The starting design was a 63-residue minibinder that laid one strand alongside a strand of its target, a SnoaL-like domain-containing protein from Flavobacterium. Every complex described here was modelled, and every binding outcome was predicted from those models rather than measured.

Target: MDDEDLRTKRVVETFLEQLGNKDPEKIASCFAENIDWYIFESPKFPWTGRRTKRSDVAVVFKTLFSYFVENKDKFLLDSFIIDGNEAAIFAQLGRRFKNSDKDFLMYIAIHFKVENGKISKFYLYEQTPILEKAYE

Starting binder: MRRLRPRYPGMFMGDDLGELEAYLRRLVERGVLSPEEAREILEAARRRREEKGEQIVVFIRLD

Structure prediction before any mutation:
Amino acid sequence: MDDEDLRTKRVVETFLEQLGNKDPEKIASCFAENIDWYIFESPKFPWTGRRTKRSDVAVVFKTLFSYFVENKDKFLLDSFIIDGNEAAIFAQLGRRFKNSDKDFLMYIAIHFKVENGKISKFYLYEQTPILEKAYE
Amino acid sequence: MRRLRPRYPGMFMGDDLGELEAYLRRLVERGVLSPEEAREILEAARRRREEKGEQIVVFIRLD
């Protein structure tokens, strides 16, 4: 693994740690000022879809976390692929909705691009039907 | 003085030690961890949960 691969790896690992800490501003600090951002869109979930700025990231996660019970998150990393300034993770992600009290566990993938020590591209691929069913 | 190291990163978050054990077993089956490393990780997680009562969070990485 060369030096660029290691830098990319550490930026993504820091993001995963901050995501687990669930502090929206600390999560947002992992991102560049201008971002290429997409979360698979659902009309039911206002945190999904495209964003363009670091300041949007904190709002996305604040909104997202407001739907879910604390301390019921699951995350199981399956694979972490790094090539230069790009990375992909493949994992399972689970949470419990406050409204329905239902759990879900779904497969996700995230495509990252890292520039100047920050995440500049973040595309979250997820199983939207599973998420929507748990919300009902 | 040899010990096995994980070949690439793993991460688990959850609240069930049985789920952690199943996750670690899959990593052993895939050759990511040795059985001894998996046991050590599980035991450390069990102690931490007993002491603090928090969610289980485990990071497995290569040096």

On the binder's first strand, Met11 and Met13 made backbone hydrogen bonds with target Leu77 and Phe75. Its first helix reached the same target strand through Glu19, Tyr23 and Arg30, while its second strand set Phe59 and Arg61 against a target helix.

Trial 1 put isoleucine in place of Met13, which touched target Gly20, Asp73 and Phe75. Carrying this change, the design was predicted to be a stronger binder than the start, and it was kept. Ile13 retained the Asp73 and Phe75 contacts but not Gly20, and binder Asp15 lost its salt bridge to target Lys72. Isoleucine's preference for strands may have outweighed those losses.

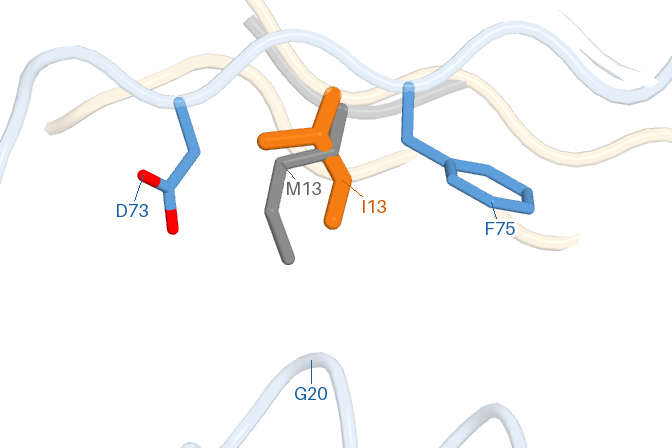
Isoleucine (orange) is shown in place of Met13 (gray), with target Gly20, Asp73 and Phe75 in blue. In every panel, a dashed line is a polar contact in that particular model; only those that persist from model to model count as bonds in the text.

Trial 2 put glutamate in place of Met1, lysine in place of Met11, histidine in place of Phe12 and phenylalanine in place of Tyr23. Met1 had no steady partner; the others covered target Leu16, Phe75, Leu76 and Leu77. The computed verdict was a greatly impaired binder. No reliable pose emerged, perhaps partly because charged and polar groups suit this greasy patch poorly.

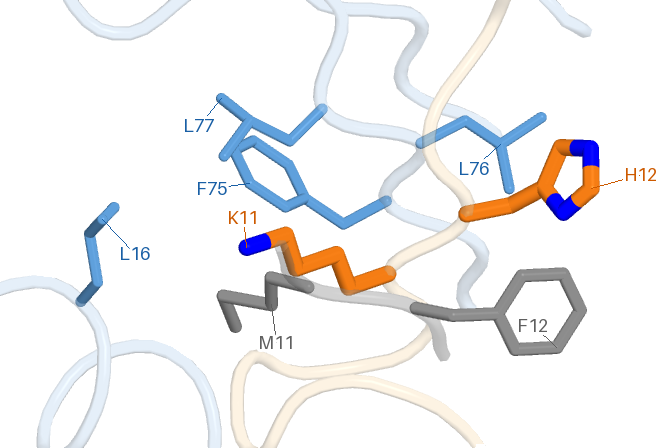
Lysine and histidine replace Met11 and Phe12 near target Leu16, Phe75, Leu76 and Leu77.

Trial 3 put proline in place of Met11, which nestled against target Leu16, Phe75 and Leu77. Following this change, the binder was expected to bind far more weakly. It could not be placed with confidence. Proline lacks an amide hydrogen and restricts the backbone, so it probably disrupted the strand pairing.

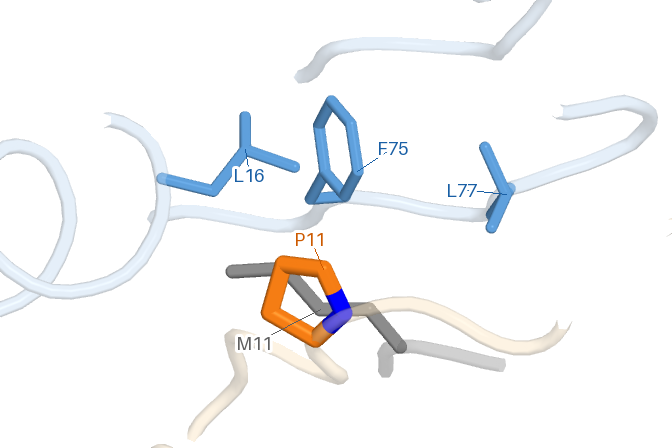
Proline replaces Met11 beside target Leu16, Phe75 and Leu77.

Trial 4 put phenylalanine in place of Tyr23, which lay against target Leu76 and Leu77 and hydrogen-bonded to the latter's backbone. The variant showed a large loss of predicted affinity. Removing just the hydroxyl left no dependable pose, suggesting that its hydrogen bond anchored the helix.

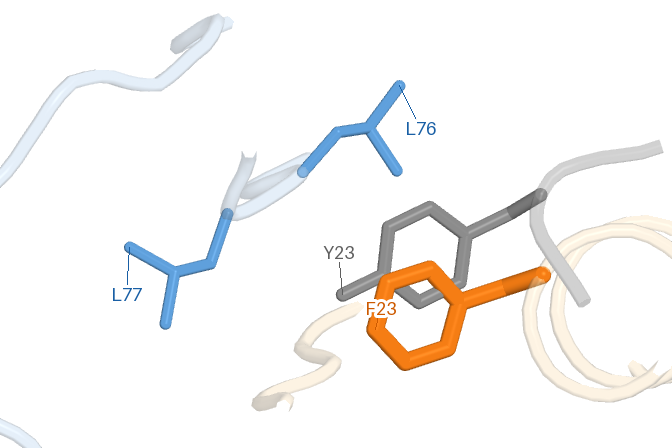
Phenylalanine replaces Tyr23 beside target Leu76 and Leu77.

Trial 5 put serine in place of Pro9, a first-strand residue resting on target Leu77 and Phe80. With serine, the binder was predicted to be stronger, and it became the best design so far. Ser9 still touched target Phe80 and hydrogen-bonded to target Glu13, while binder Arg7 gained contacts with target Met1 and Asp5. Offering the glutamate a hydrogen-bond donor, which proline cannot do, plausibly helped.

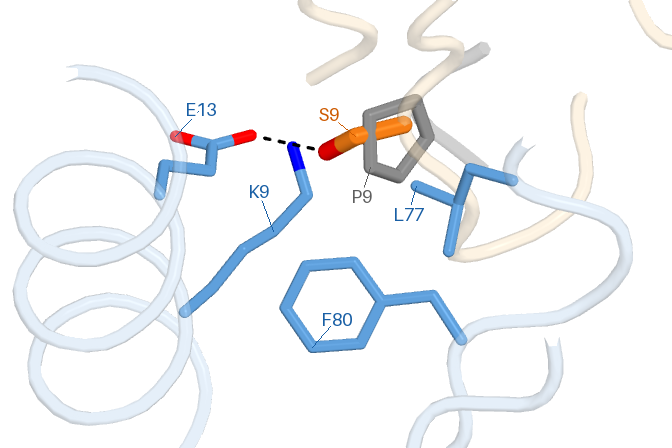
Serine replaces Pro9 among target Lys9, Glu13, Leu77 and Phe80.

Trial 6 put serine in place of both Arg7 and Gly10, leucine in place of Met11 and tryptophan in place of Tyr23. Arg7 formed a salt bridge with target Asp5, Gly10 grazed target Leu77, and the others covered the hydrophobic patch. The modelled verdict was an impaired binder. The serines hydrogen-bonded to target Lys9 and Leu77, but the salt bridge vanished, Leu11 missed target Leu16, and neither Leu11 nor Trp23 packed against Leu77. Poorer packing may have outweighed the new bonds.

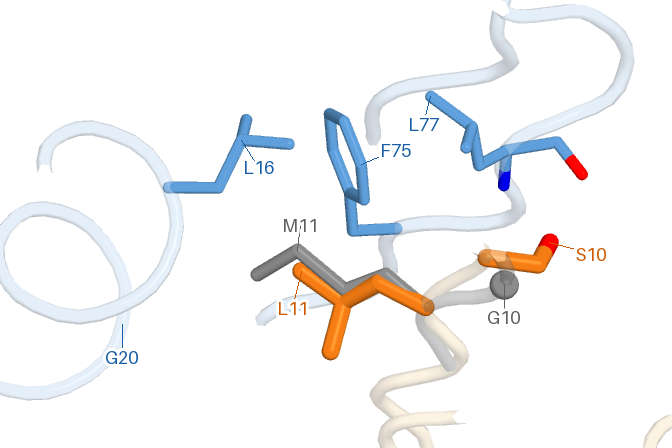
Leucine and serine replace Met11 and Gly10 near target Leu16, Gly20, Phe75 and Leu77.

Trial 7 put asparagine in place of Leu4, leucine in place of Arg7, alanine in place of Tyr8 and phenylalanine in place of Leu62, all in loops. Leu4 had no steady partner, Arg7 met target Met1 and Asp5, Tyr8 brushed target Lys9, and Leu62's backbone bonded to that lysine. Afterwards, the binder was predicted to bind far more strongly, and all four changes were carried forward. Phe62 settled on target Glu13, Leu16 and Glu17. Binder Arg61 traded its salt bridges for a backbone bond to target Lys9, and binder Asp63's backbone bonded to target Glu13. Covering the helix with a ring may have contributed, though no change was tested alone.

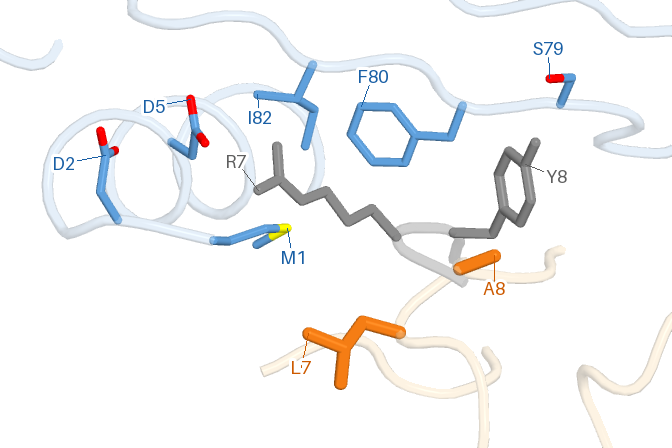
Leucine and alanine replace Arg7 and Tyr8, with target Met1, Asp2, Asp5, Ser79, Phe80 and Ile82 drawn.

Trial 8 put valine in place of Met11, aspartate in place of Ile13 and glutamate in place of Val32. The first two paired with the target strand; Val32 sat in a loop without steady contact. Predicted affinity fell sharply. No trustworthy pose remained, possibly because aspartate favors strands poorly and would face the like charge of target Asp73.

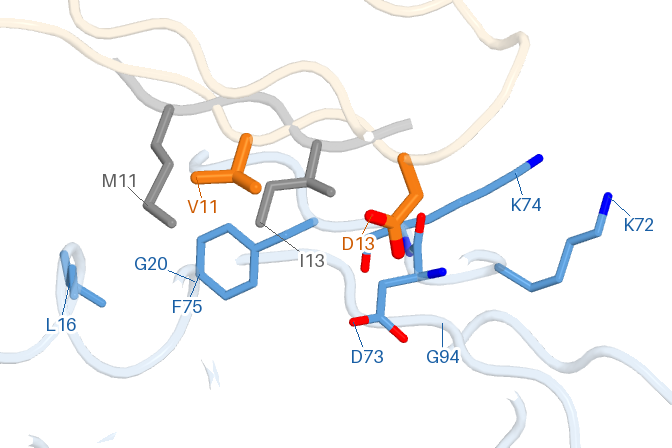
Aspartate and valine replace Ile13 and Met11, overlaid on the earlier pose with target Leu16, Gly20, Asp73 and Phe75.

Trial 9 put histidine in place of Ser9, asparagine in place of Glu19 and leucine in place of Arg30. These had bonded, respectively, to the target's Glu13, Lys74 and Asp78 backbone. So changed, the binder was expected to be much weaker than the best design so far. Its placement became uncertain, perhaps because several polar links were disturbed together.

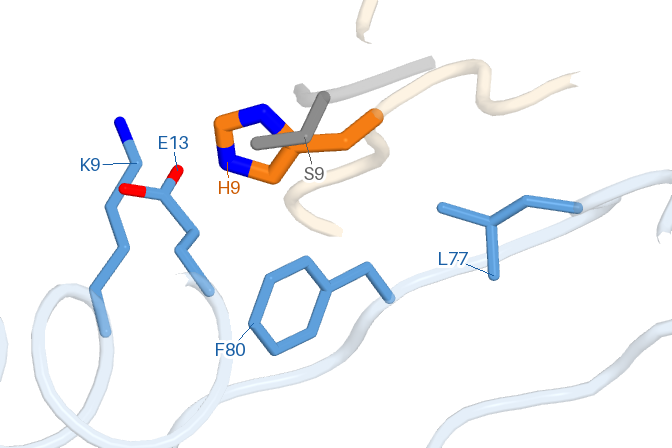
Histidine replaces Ser9 near target Lys9, Glu13, Leu77 and Phe80.

Trial 10 put arginine in place of Glu19, phenylalanine in place of Tyr23, valine in place of Gln55 and histidine in place of Arg61. Their target partners were, in order, Lys74, Leu76 and Leu77, the Asn71 to Asp73 loop, and Lys9. The computed verdict was a severely impaired binder. No clear pose formed. Losing the tyrosine hydroxyl had already been damaging alone, and arginine facing a lysine may have added repulsion.

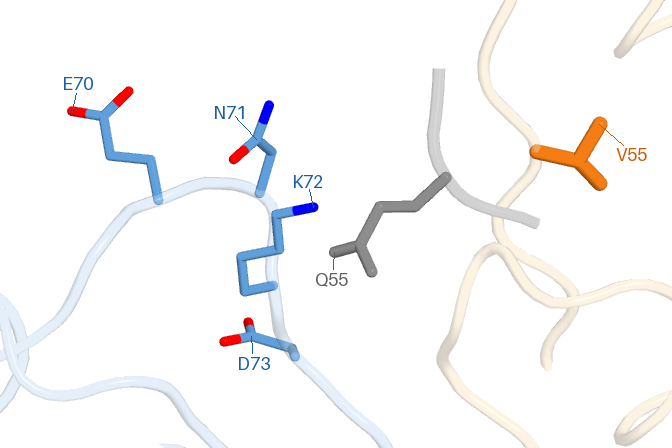
Valine replaces Gln55, overlaid on the earlier pose beside target Glu70, Asn71, Lys72 and Asp73.

Trial 11 put lysine in place of Arg30, arginine in place of Gln55 and asparagine in place of Phe62, which met the target's Asp78, Asn71 loop and helix, respectively. Following these changes, modelled binding was weaker. Lys30 and Arg55 preserved the hydrogen bonds to the target backbone, but Asn62 only skimmed target Lys9, making the lost ring a plausible cause.

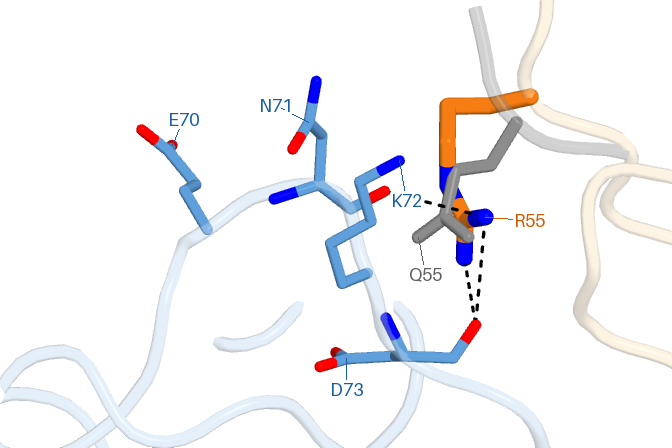
Arginine replaces Gln55 beside target Glu70, Asn71, Lys72 and Asp73.

Trial 12 put arginine in place of Pro6, alanine in place of both Ser9 and Gly10, and proline in place of Arg61. Pro6 lacked steady contact, Gly10 grazed target Leu77, and Ser9 and Arg61 bonded to target Glu13 and Lys9. The variant suffered a large predicted affinity loss. The binder shifted, those bonds disappeared, and its Phe59 and Phe62 lost contacts with the target helix. Removing serine's hydroxyl while constraining the second strand may have unseated it.

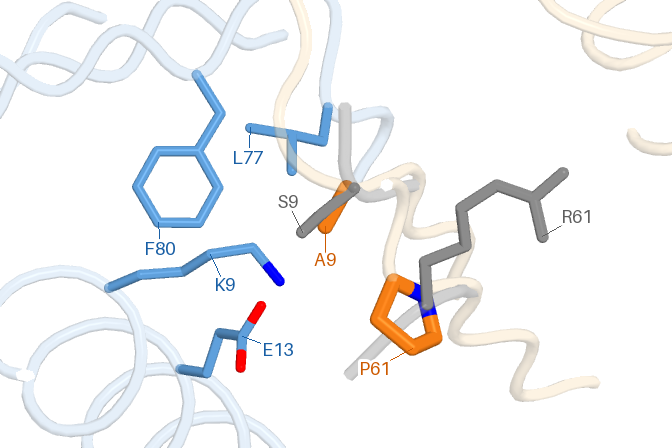
Alanine and proline replace Ser9 and Arg61 near target Lys9, Glu13, Leu77 and Phe80.

Trial 13 put alanine in place of Tyr23, the helix's link to target Leu76 and Leu77. Carrying alanine, the binder was predicted to be far weaker. Ala23 made no lasting contact, and binder Phe62 left target Glu13 and Leu16. A methyl group presumably could supply neither the packing nor the hydrogen bond.

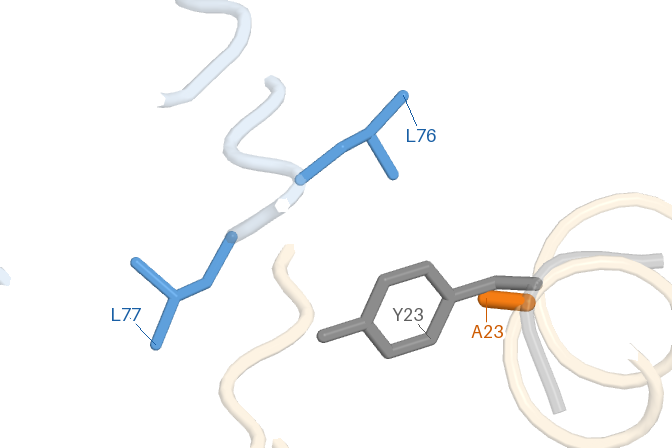
Alanine replaces Tyr23 beside target Leu76 and Leu77.

Trial 14 put aspartate in place of both Leu7 and Gly10, threonine in place of Ser9 and valine in place of Tyr23. Leu7 and Gly10 touched the target lightly, while Ser9 and Tyr23 bonded to target Glu13 and Leu77. The predicted verdict was a greatly impaired binder. There was no reliable pose to inspect, but losing the tyrosine was a likely contributor.

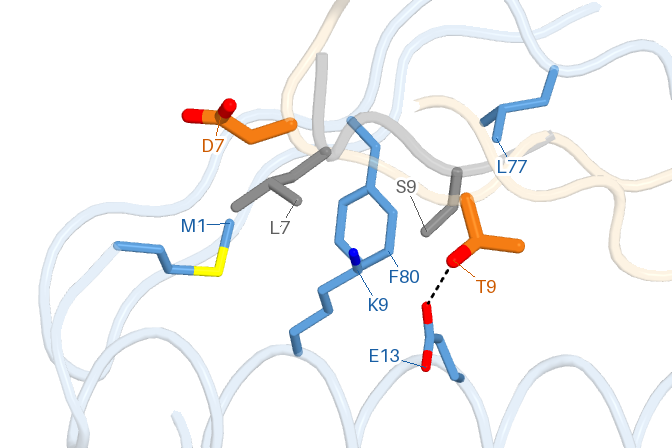
Threonine and aspartate replace Ser9 and Leu7 near target Met1, Lys9, Glu13, Leu77 and Phe80.

Trial 15 put asparagine in place of Leu7, aspartate in place of Gly18 in the helix and threonine in place of Ser34 in a loop. Only Leu7 reached the target, brushing its Met1 and Lys9. Afterwards, the binder was expected to bind more weakly. Asn7 rested on target Met1, and binder Phe62 exchanged packing on target Glu13 and Leu16 for a backbone bond to Lys9. These contacts did not clearly explain the result.

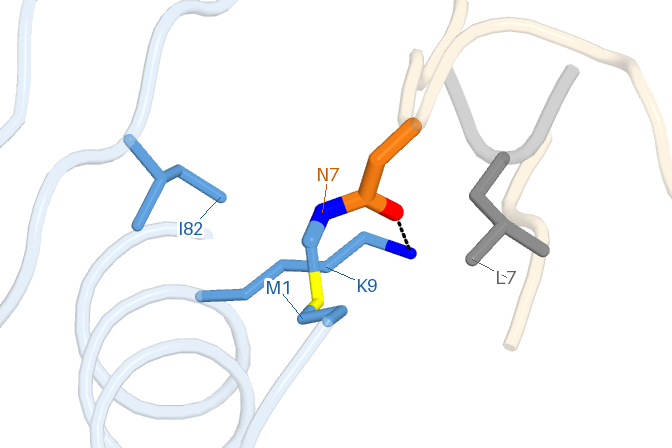
Asparagine replaces Leu7 near target Met1, Lys9 and Ile82.

Trial 16 put serine in place of Asp63, whose backbone bonded to target Glu13. The variant lost predicted affinity. Ser63 had no steady partner, and binder Arg61 and Phe62 rearranged, suggesting that aspartate had helped position the tail.

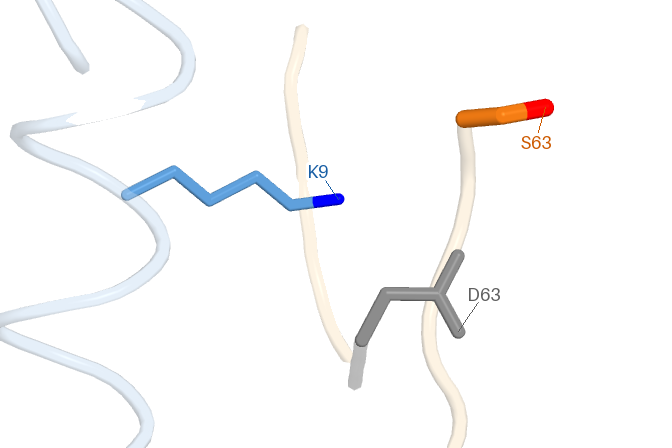
Serine replaces Asp63 near target Lys9, with the old binder overlaid on the new pose.

Trial 17 put alanine in place of Gly10, aspartate in place of Gly18 and phenylalanine in place of Val32. Of these, only Gly10 grazed the target, at Leu77. With these changes, the binder was predicted to be stronger, and all three were kept. The new residues added no contacts, but binder Pro6 paired with target Phe80's backbone, and binder Leu7 and Ala8 met target Ser79 and Lys9. Binder Phe62 left target Glu13 and Leu16, so that packing was apparently dispensable. Replacing flexible glycines may have steadied the fold, although Ala10 and Asp18 had each appeared in a losing combination.

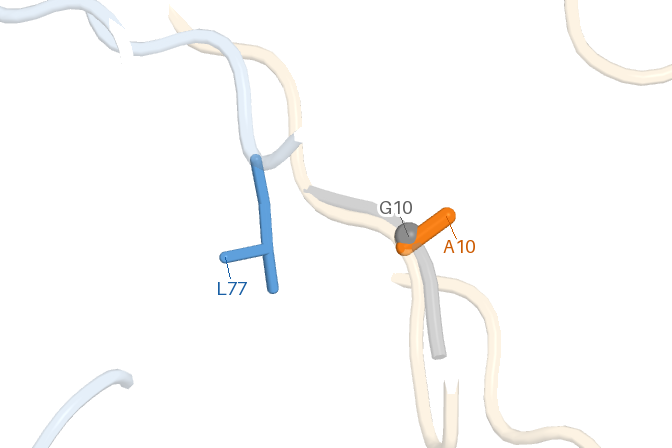
Alanine replaces Gly10 beside target Leu77.

Trial 18 put aspartate in place of Glu19, tryptophan in place of Phe59 and tyrosine in place of Phe62. Glu19 formed a salt bridge with target Lys74, Phe59 lay on target Glu13 and Glu17, and Phe62's backbone bonded to target Lys9. The computed verdict was a severely impaired binder. Both aromatic positions kept their contacts, but the salt bridge disappeared and binder Ile13 left target Asp73. Aspartate was probably too short to reach the lysine, though its effect was not isolated.

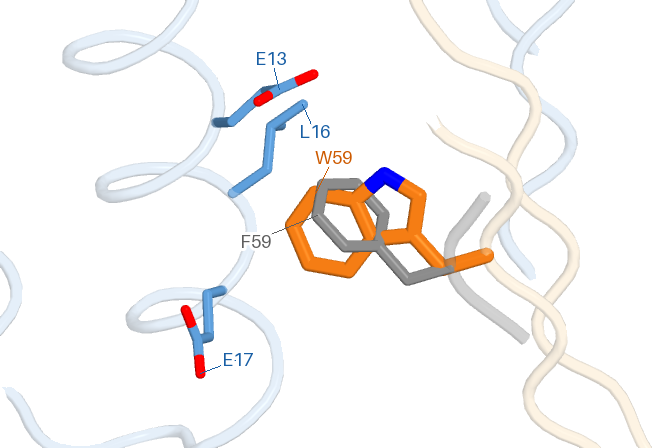
Tryptophan replaces Phe59 beside target Glu13, Leu16 and Glu17.

The best design overall came from trial 17, with a confidently modelled interface and far stronger predicted binding than the start. It carried Asn4, Leu7, Ala8, Ser9, Ala10, Ile13, Asp18, Phe32 and Phe62.

Final binder: MRRNRPLASAMFIGDDLDELEAYLRRLVERGFLSPEEAREILEAARRRREEKGEQIVVFIRFD

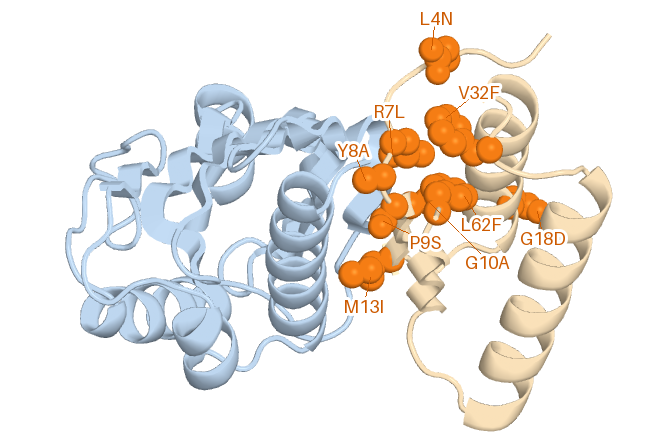
The final complex shows the target in pale blue and the binder in pale orange, with changed side chains as orange spheres.

The predictions favored a binder that paired its backbone with target Phe75, Leu77 and Phe80 and covered the neighboring hydrophobic patch, using a long methionine at 11, phenylalanine at 12 and a branched isoleucine at 13. Single changes supported that isoleucine, a small hydrogen-bond donor at 9, aspartate at 63 and especially tyrosine at 23, hydroxyl included. Combined changes pointed less firmly to a full-length glutamate at 19 facing target Lys74, and to phenylalanine at 62. The predictions disfavored proline at 11 and every tested replacement of Tyr23, along with combinations that put charge at 11 or 13 or altered Glu19.